User: How can an antibody grip a site made largely of nonpolar side chains and loop backbone? The target is an actinomycete ester cyclase.

Target: MTANKAVVKRFHEAANSGDMAELAKTIDEVVHPDAVIRTPLPIDTTGPEALKQIWAALFAIYPDIHLTVEDVIAEGDKVVTRTTVRGTHRGEFMGVAPTGKPVTYNEMFMFRFTDGRIVETWGVVDVYAQMKQIGVLPA

Starting antibody: VH: EVQLVQSGAEVKKPGSSVKVSCKASGGTFRKYSFNWVRQAPGQGLEWMGGIFLIFGIANYAQKFQGRVTITADESTSTAYMELSSLRSEDTAVYFCARGDWLSPFAFDIWGQGTMVTVSS VL: QSVLTQPPSASGTPGLRVTISCSGSSSNSENLYVNWYQHLPGTAPKLLIHSNDKRPSGVPDRFSGSKSGTSASLAISGLQSEDEADYYCAAWDPSLASLVFGGGTKLTVL

This is the structural model for those sequences.
């Protein structure tokens, strides 16, 4: 396992702990202060703070969120993950009150590294699957 | 400050189409949903559909599916609603309304309304 | 089908309290977030309450919302003549993937 793969593994383990304090500590340790966190979400910050805001929202919506890492590919300074995300809709999402429904969706992220720290993330998240499963879009 | 300004009143014939514009000022256009709500004479408010600009996805009330198209132009900060195959019962005031991405169906800013009259 | 039912009219006395009800008819309406709008005919609607009980900035605190089960309520304390308007409840119904408005309540201040 490359050092960069190990950092990505550590990040996913912290996320799967369900403990925002543990995840925030891990983010501060492995994410560069000036990291570019690419997200369609209208987050006004960058770096570790942007990522913490995204995950705080995810924990609020899906308190039992779990990421199954299906594939990890590393080349050069980049690590790509393919994950299956599962959770239960327990918090408000896009104006929809908690439905209690199980949700499953796929995502892929690329993590770019400098000196063992994440300096950039890109990702594709299947928001369409989420929206259909919770009733923001027709089934 | 933050405003939604709609195009002016229109008189249309049955079978035609109308396109109403809604120009946003005073804010970041992309982070909002833009929704269209109409009120026919003597009737209540009726949601027609909206667009989530963050995701580029439009959603329509079943009643209007196939007749309504909602689009947006980020370069001009303008949302549009086009209603085709107009009937006399489409005579109404058409409002655009804004919600943020977290609460896209709680409309904090509304346009002034556009009267559309459908008559022969 | 989700229907939000409001009384077609209500009346209140200046300085006193009035409530306006909004009742859902489907089993999933118990879990809906209800918003409230004030609408003076000839003007744009105004958001008074969102997410059942939250008041946007600039809305006087004499307006309050609550929800219990399938029933939501807008309360107006210290009723004023300018509160005479139409009031609509609304909720996103995920089973319809649609925003549903109540029929509206015309409030008269006597």
């Amino acid at each position: 396992m490359t050092a960069n793969k190990a950092v990505v593994k550590r990040f996913h383990e912290a996320a799967n702990s369900g403990d925002m304090a543990e995840l925030a500590k891990t983010i501060d340790e492995v994410v560069h202060p000036d990291a570019v966190i690419r997200t369609p979400l209208p987050i006004d910050t960058t770096g570790p703070e942007a990522l913490k805001q995204i995950w705080a929202a995810l924990f609020a919506i899906y308190p039992d969120i779990h990421l199954t890492v299906e594939d990890v590919i590393a080349e050069g300074d980049k690590v790509v993950t393919r994950t299956t995300v599962r959770g239960t809709h327990r918090g408000e999402f896009m104006g929809v009150a908690p439905t209690g429904k199980p949700v499953t969706y796929n995502e892929m992220f690329m993590f770019r590294f400098t000196d063992g720290r994440i300096v950039e993330t890109w990702g594709v998240v299947d928001v369409y699957a989420q929206m259909k499963q919770i009733g923001v879009l027709p089934a | 400050e933050v405003q939604l300004v709609q195009s002016g009143a229109e008189v249309k014939k049955p079978g035609s189409s109308v396109k109403v514009s809604c120009k946003a000022s005073g804010g970041t256009f992309r982070k909002y949903s833009f929704n269209w709500v109409r009120q026919a004479p003597g009737q209540g408010l009726e949601w027609m559909g909206g667009i989530f600009l963050i995701f580029g996805i439009a959603n329509y009330a079943q009643k209007f599916q196939g007749r309504v198209t909602i689009t947006a132009d980020e370069s001009t900060s303008t949302a549009y609603m086009e209603l085709s195959s107009l009937r006399s019962e489409d005579t109404a005031v058409y409002f655009c309304a804004r919600g943020d991405w977290l609460s896209p169906f709680a409309f904090d800013i509304w346009g002034q309304g556009t009267m559309v009259t459908v008559s022969s | 089908q989700s229907v939000l039912t409001q009384p077609p009219s209500a009346s209140g006395t200046p300085g006193l309290r009035v409530t306006i009800s909004c009742s859902g008819s489907s089993s999933n309406s118990e879990n809906l977030y209800v918003n409230w709008y004030q609408h003076l005919p000839g003007t744009a609607p105004k958001l008074l309450i969102h997410s059942n009980d939250k008041r946007p900035s600039g809305v006087p605190d004499r307006f309050s919302g609550s929800k219990s089960g399938t029933s939501a309520s807008l309360a107006i304390s210290g009723l004023q003549s300018e509160d005479e308007a139409d009031y609509y409840c609304a909720a996103w119904d995920p089973s319809l993937a649609s925003l549903v408005f109540g029929g509206g309540t015309k409030l008269t201040v006597l």

Expert: Nonpolar surface calls for close fit, and exposed backbone for well-placed hydrogen bonds. Every structure here, and every verdict on whether binding rises, falls or holds, is computed rather than measured. Numbering is sequential along each chain; antibody residues are marked heavy or light, and all others are the target's.

User: The first step is light L32S. That leucine has no steady target contact.

Expert: Predicted binding is sharply reduced, and no reliable pose emerges. Contacts don't explain this; the leucine may support its own loop.

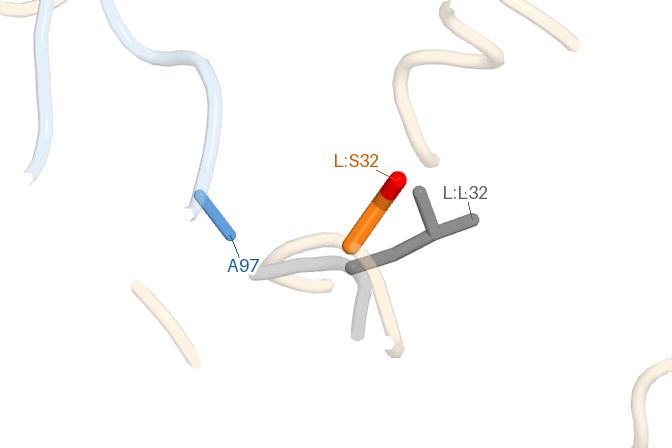
Light L32S near target A97, with the old side chain gray, the new one orange and target residues blue. Throughout, dashed lines are the polar contacts of just the one model drawn; the text goes by what most predictions agree on, which may be fewer bonds.

User: What about heavy L102A+P104Q? Heavy L102 makes a backbone-to-backbone hydrogen bond with G95, and heavy P104 rests on M94.

Expert: The pair is predicted to be strongly deleterious, leaving the pose uncertain. Losing proline's rigidity could unsettle CDR-H3, though neither substitution is isolated.

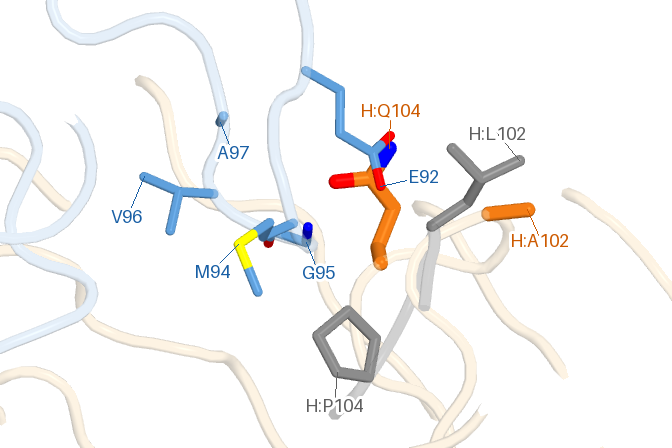
Heavy L102A+P104Q, overlaid on the earlier pose, near target M94 and G95.

User: And heavy S103R+F105Y? The serine grazes E92 and G95, the phenylalanine M94.

Expert: This variant is predicted to bind far more weakly and cannot be placed confidently. Arginine might seem suited to acidic E92, but the added bulk at either position may crowd the loop.

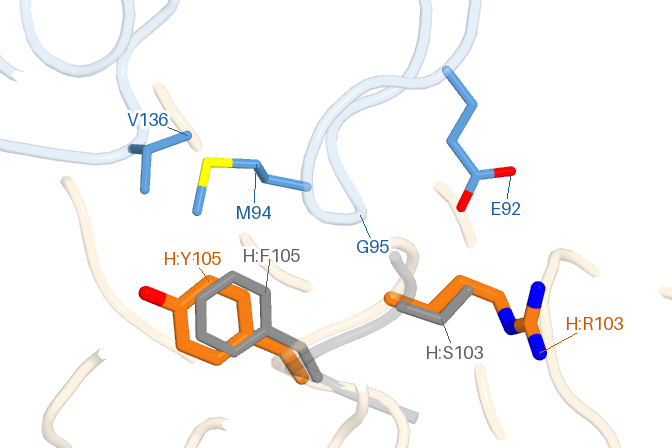
Heavy S103R+F105Y near target E92, M94 and G95.

User: Next is heavy I54V + light W92P. The isoleucine contacts P40 and P42; the tryptophan covers V136 and hydrogen-bonds to the G135 backbone.

Expert: Predicted binding drops steeply, with no dependable pose. Proline has neither tryptophan's broad ring nor its hydrogen-bond donor, making it the likelier cause, though the valine may contribute.

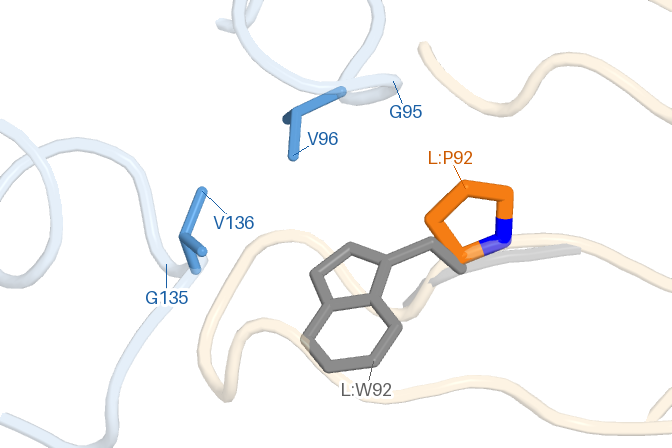
Light W92P, overlaid on the earlier pose, near target G135 and V136.

User: Heavy I54T+L102Q changes the residue on P40 and P42 and the one bonded to G95. What happens?

Expert: Predicted binding is improved, and this becomes the working design. Heavy T54 keeps P42, heavy Q102 keeps the G95 bond, and heavy F55 gains L41. A backbone bond needs no particular side chain, and polar groups may suit these positions if they are partly exposed. The credit cannot be divided.

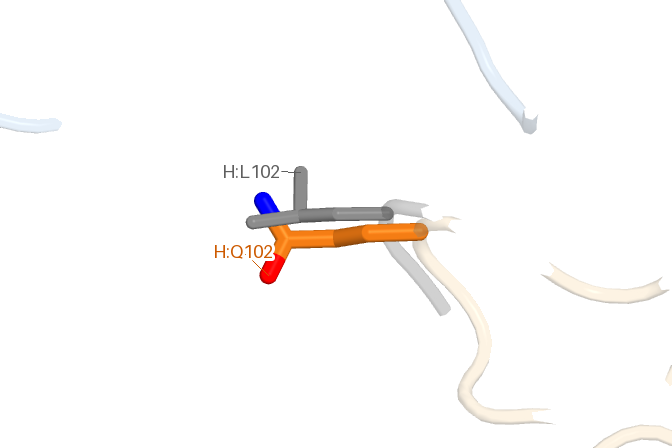
Heavy L102Q, with no target residue close enough to draw.

User: Now heavy N59Y + light N31V? Heavy N59 hydrogen-bonds to the V136 backbone and touches L137; light N31 brushes A97.

Expert: The combination is predicted to be deleterious. Light V31 still brushes A97 and heavy Y59 retains L137, but the hydrogen bond disappears. That loss is a plausible cause, since tyrosine cannot put a polar group where the short amide sits.

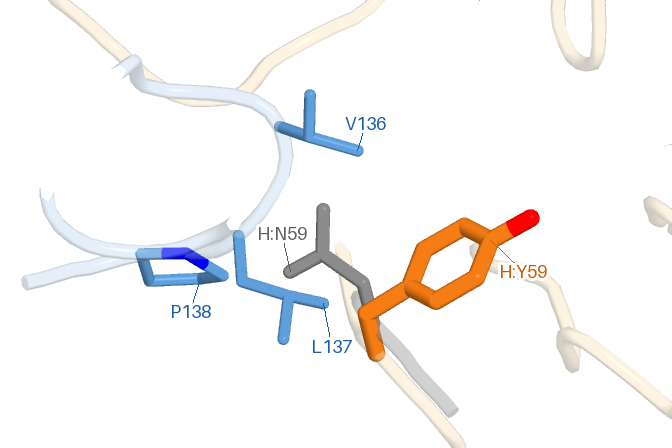
Heavy N59Y near target V136, L137 and P138.

User: How does heavy T54F fare, replacing the threonine on P42?

Expert: It is predicted to be neutral, so threonine stays. The ring reaches P42 and M94, heavy K31 forms a salt bridge with D44, and light P94 gains T99, while heavy F105 loses V136. The position apparently accepts varied side chains, and extra contacts need not help.

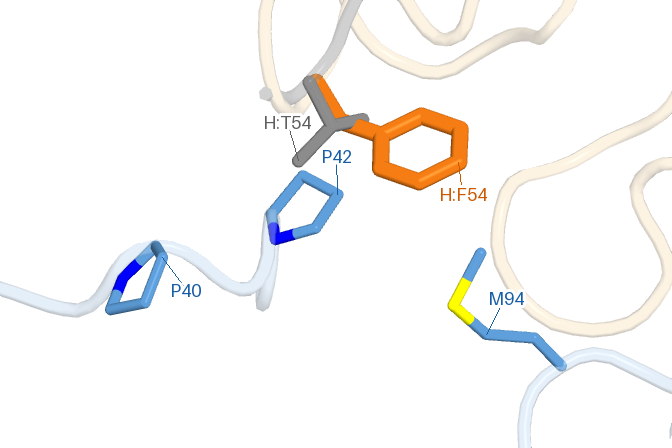
Heavy T54F near target P40, P42 and M94.

User: Consider heavy P104M + light N31L, where the proline lies on M94 and the asparagine skims A97.

Expert: That design is predicted to bind more weakly. Heavy M104 keeps M94, light L31 reaches T99, and some contacts form elsewhere, but heavy F52 loses M131 and V136, and heavy F55 loses L41. The interface may be shifting at the expense of its aromatic packing.

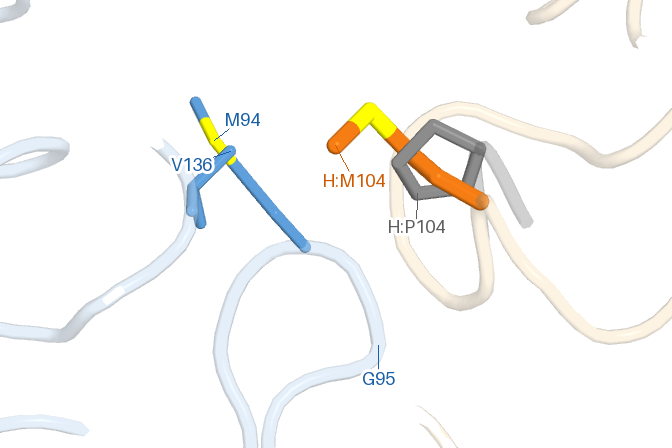
Heavy P104M near target M94, G95 and V136.

User: What of heavy F52Y + light P94V? The phenylalanine sits against M94, M131 and V136, the proline against V96 and G135.

Expert: Together they are predicted to be beneficial, and both enter the working design. Heavy Y52 holds both methionines, while light V94 only skims V96, T99, I134 and G135. Light W92 gains V96 and heavy T54 loses P42. Replacing proline may let the tryptophan settle better, but the new hydroxyl could also matter.

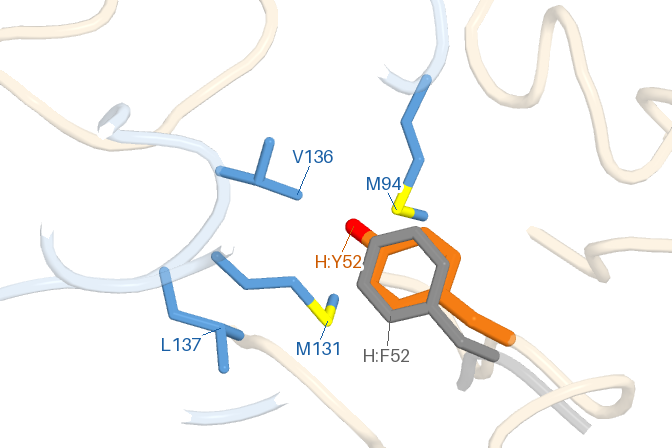
Heavy F52Y near target M94, M131 and V136.

User: Then heavy P104L+F105L? The proline contacts M94; the phenylalanine just reaches M94 and V136.

Expert: Predicted binding is greatly reduced. The leucines meet M94 and G95 respectively, but heavy Q102 loses its G95 bond and light Y33 loses V96. Every variant replacing heavy P104 fares worse, suggesting that it shapes the loop, although each carries another substitution.

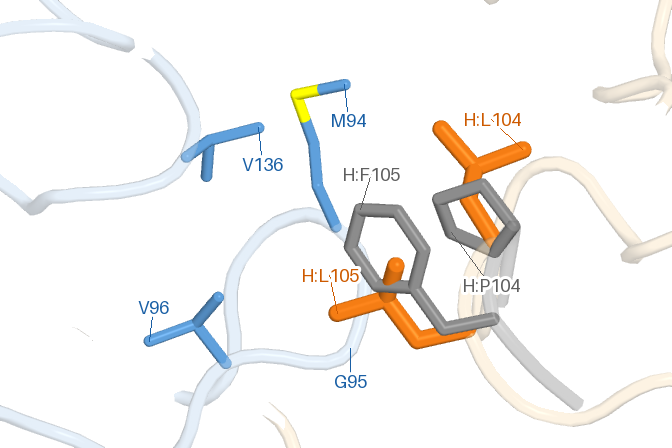
Heavy P104L+F105L near target M94, G95, V96 and V136.

User: Light Y33A removes a ring lying against E92, V96 and A97. With what result?

Expert: It is predicted to bind more weakly. Alanine retains only A97. New contacts, including a hydrogen bond from light S51 to E92 and the salt bridge from heavy K31 to D44, apparently cannot replace the ring's coverage.

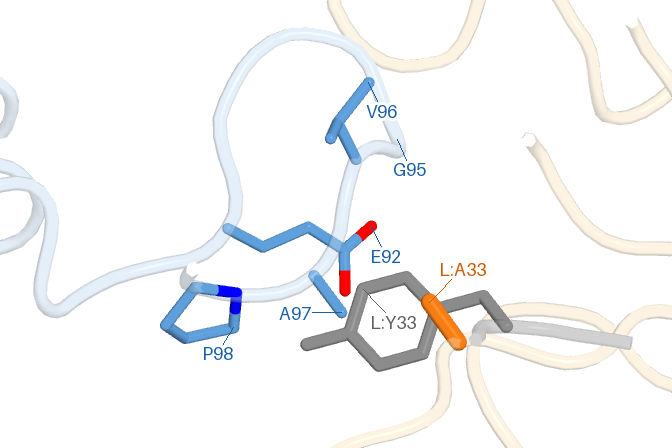
Light Y33A near target E92, V96 and A97.

User: And heavy K31W+F55A? The lysine touches P42; the phenylalanine contacts L41, M94 and V127.

Expert: The effect is predicted to be severely deleterious. Heavy W31 spreads along T39 to P42, but heavy A55 merely grazes M131, and heavy I57 loses that methionine. The tryptophan probably cannot offset the vacated nonpolar space.

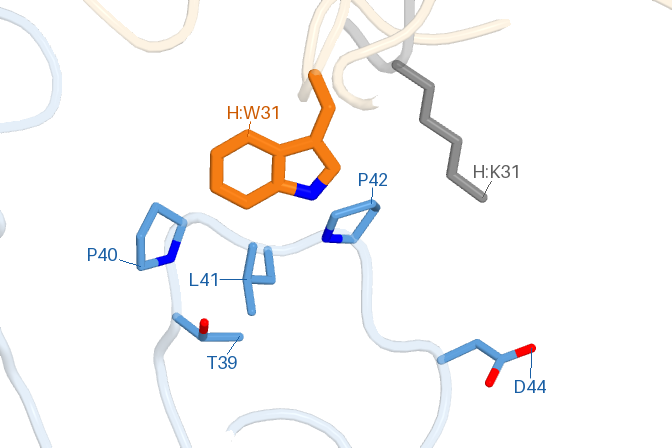
Heavy K31W near target T39, P40, L41 and P42.

User: What about heavy F55L alone, at that same spot among L41, M94 and V127?

Expert: Predicted binding is much weaker. Leucine keeps M94 and V127 but misses L41, and light Y33 loses V96. Hydrophobicity alone seems insufficient; the ring's reach and flat shape likely matter.

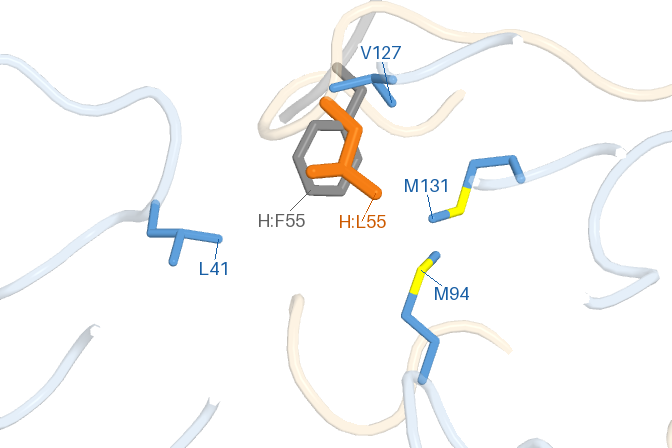
Heavy F55L near target L41, M94 and V127.

User: Take light W92R+V94S. The tryptophan contacts V96 and V136 and bonds to G135; the valine lightly touches the same area.

Expert: This is predicted to bind far more weakly, without a trustworthy pose. A charge and a small polar group probably suit these valines poorly. Both variants lacking light W92 lose their pose, though neither changes it alone.

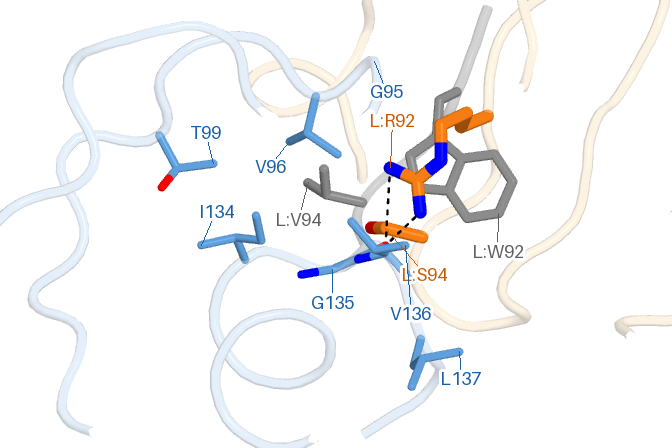
Light W92R+V94S near target V96, G135 and V136.

User: And heavy F105H, where the phenylalanine sits at the edge of M94 and V136?

Expert: It is predicted to be beneficial and joins the working design. Histidine makes the same glancing contacts, so they don't explain the gain. A smaller, more polar ring may fit this margin better.

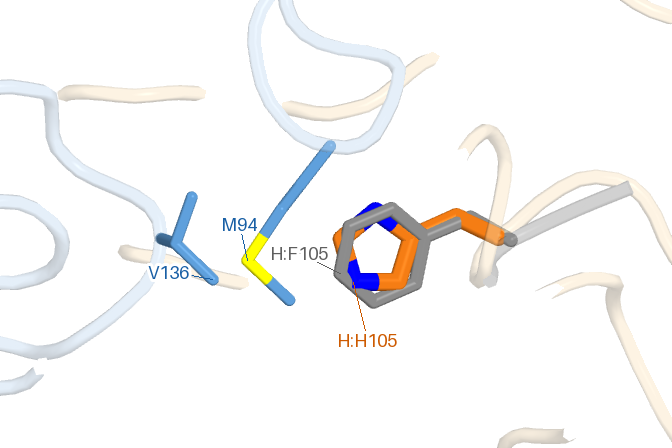
Heavy F105H near target M94 and V136.

User: Which design is best overall, and what does this target want?

Expert: The best carries heavy F52Y+I54T+L102Q+F105H and light P94V. It is predicted to bind far more tightly than the start, with a confidently modelled interface.

Final antibody: VH: EVQLVQSGAEVKKPGSSVKVSCKASGGTFRKYSFNWVRQAPGQGLEWMGGIYLTFGIANYAQKFQGRVTITADESTSTAYMELSSLRSEDTAVYFCARGDWQSPHAFDIWGQGTMVTVSS VL: QSVLTQPPSASGTPGLRVTISCSGSSSNSENLYVNWYQHLPGTAPKLLIHSNDKRPSGVPDRFSGSKSGTSASLAISGLQSEDEADYYCAAWDVSLASLVFGGGTKLTVL

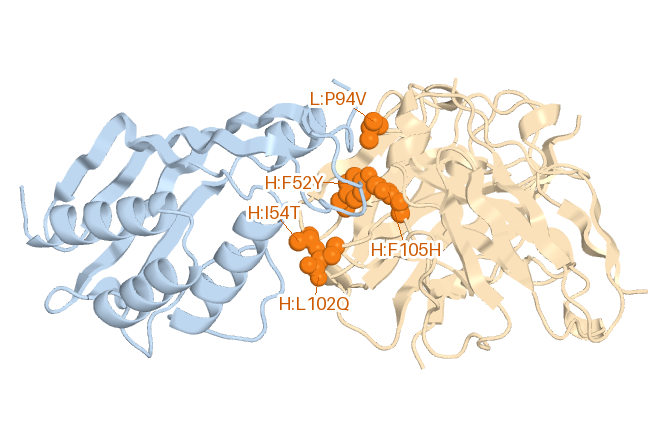
The final complex, target pale blue and antibody pale orange, with changed side chains as orange spheres.

The predictions favor aromatic rings over the nonpolar patch: heavy F55 on L41, M94 and V127, heavy Y52 on M94, M131 and V136, light W92 on V96 and V136, and light Y33 on E92 and A97. Heavy W101 also covers L41 and P42, but is never varied.

They also favor keeping hydrogen bonds to the target backbone, from heavy N59 to V136, heavy Q102 to G95 and light W92 to G135, along with heavy P104 and light L32, which may shape their loops. Polar side chains fit at heavy 54 and 102, and histidine at heavy 105. Avoid shrinking heavy F55 or light Y33, replacing light W92, or trading a backbone hydrogen bond for more nonpolar bulk.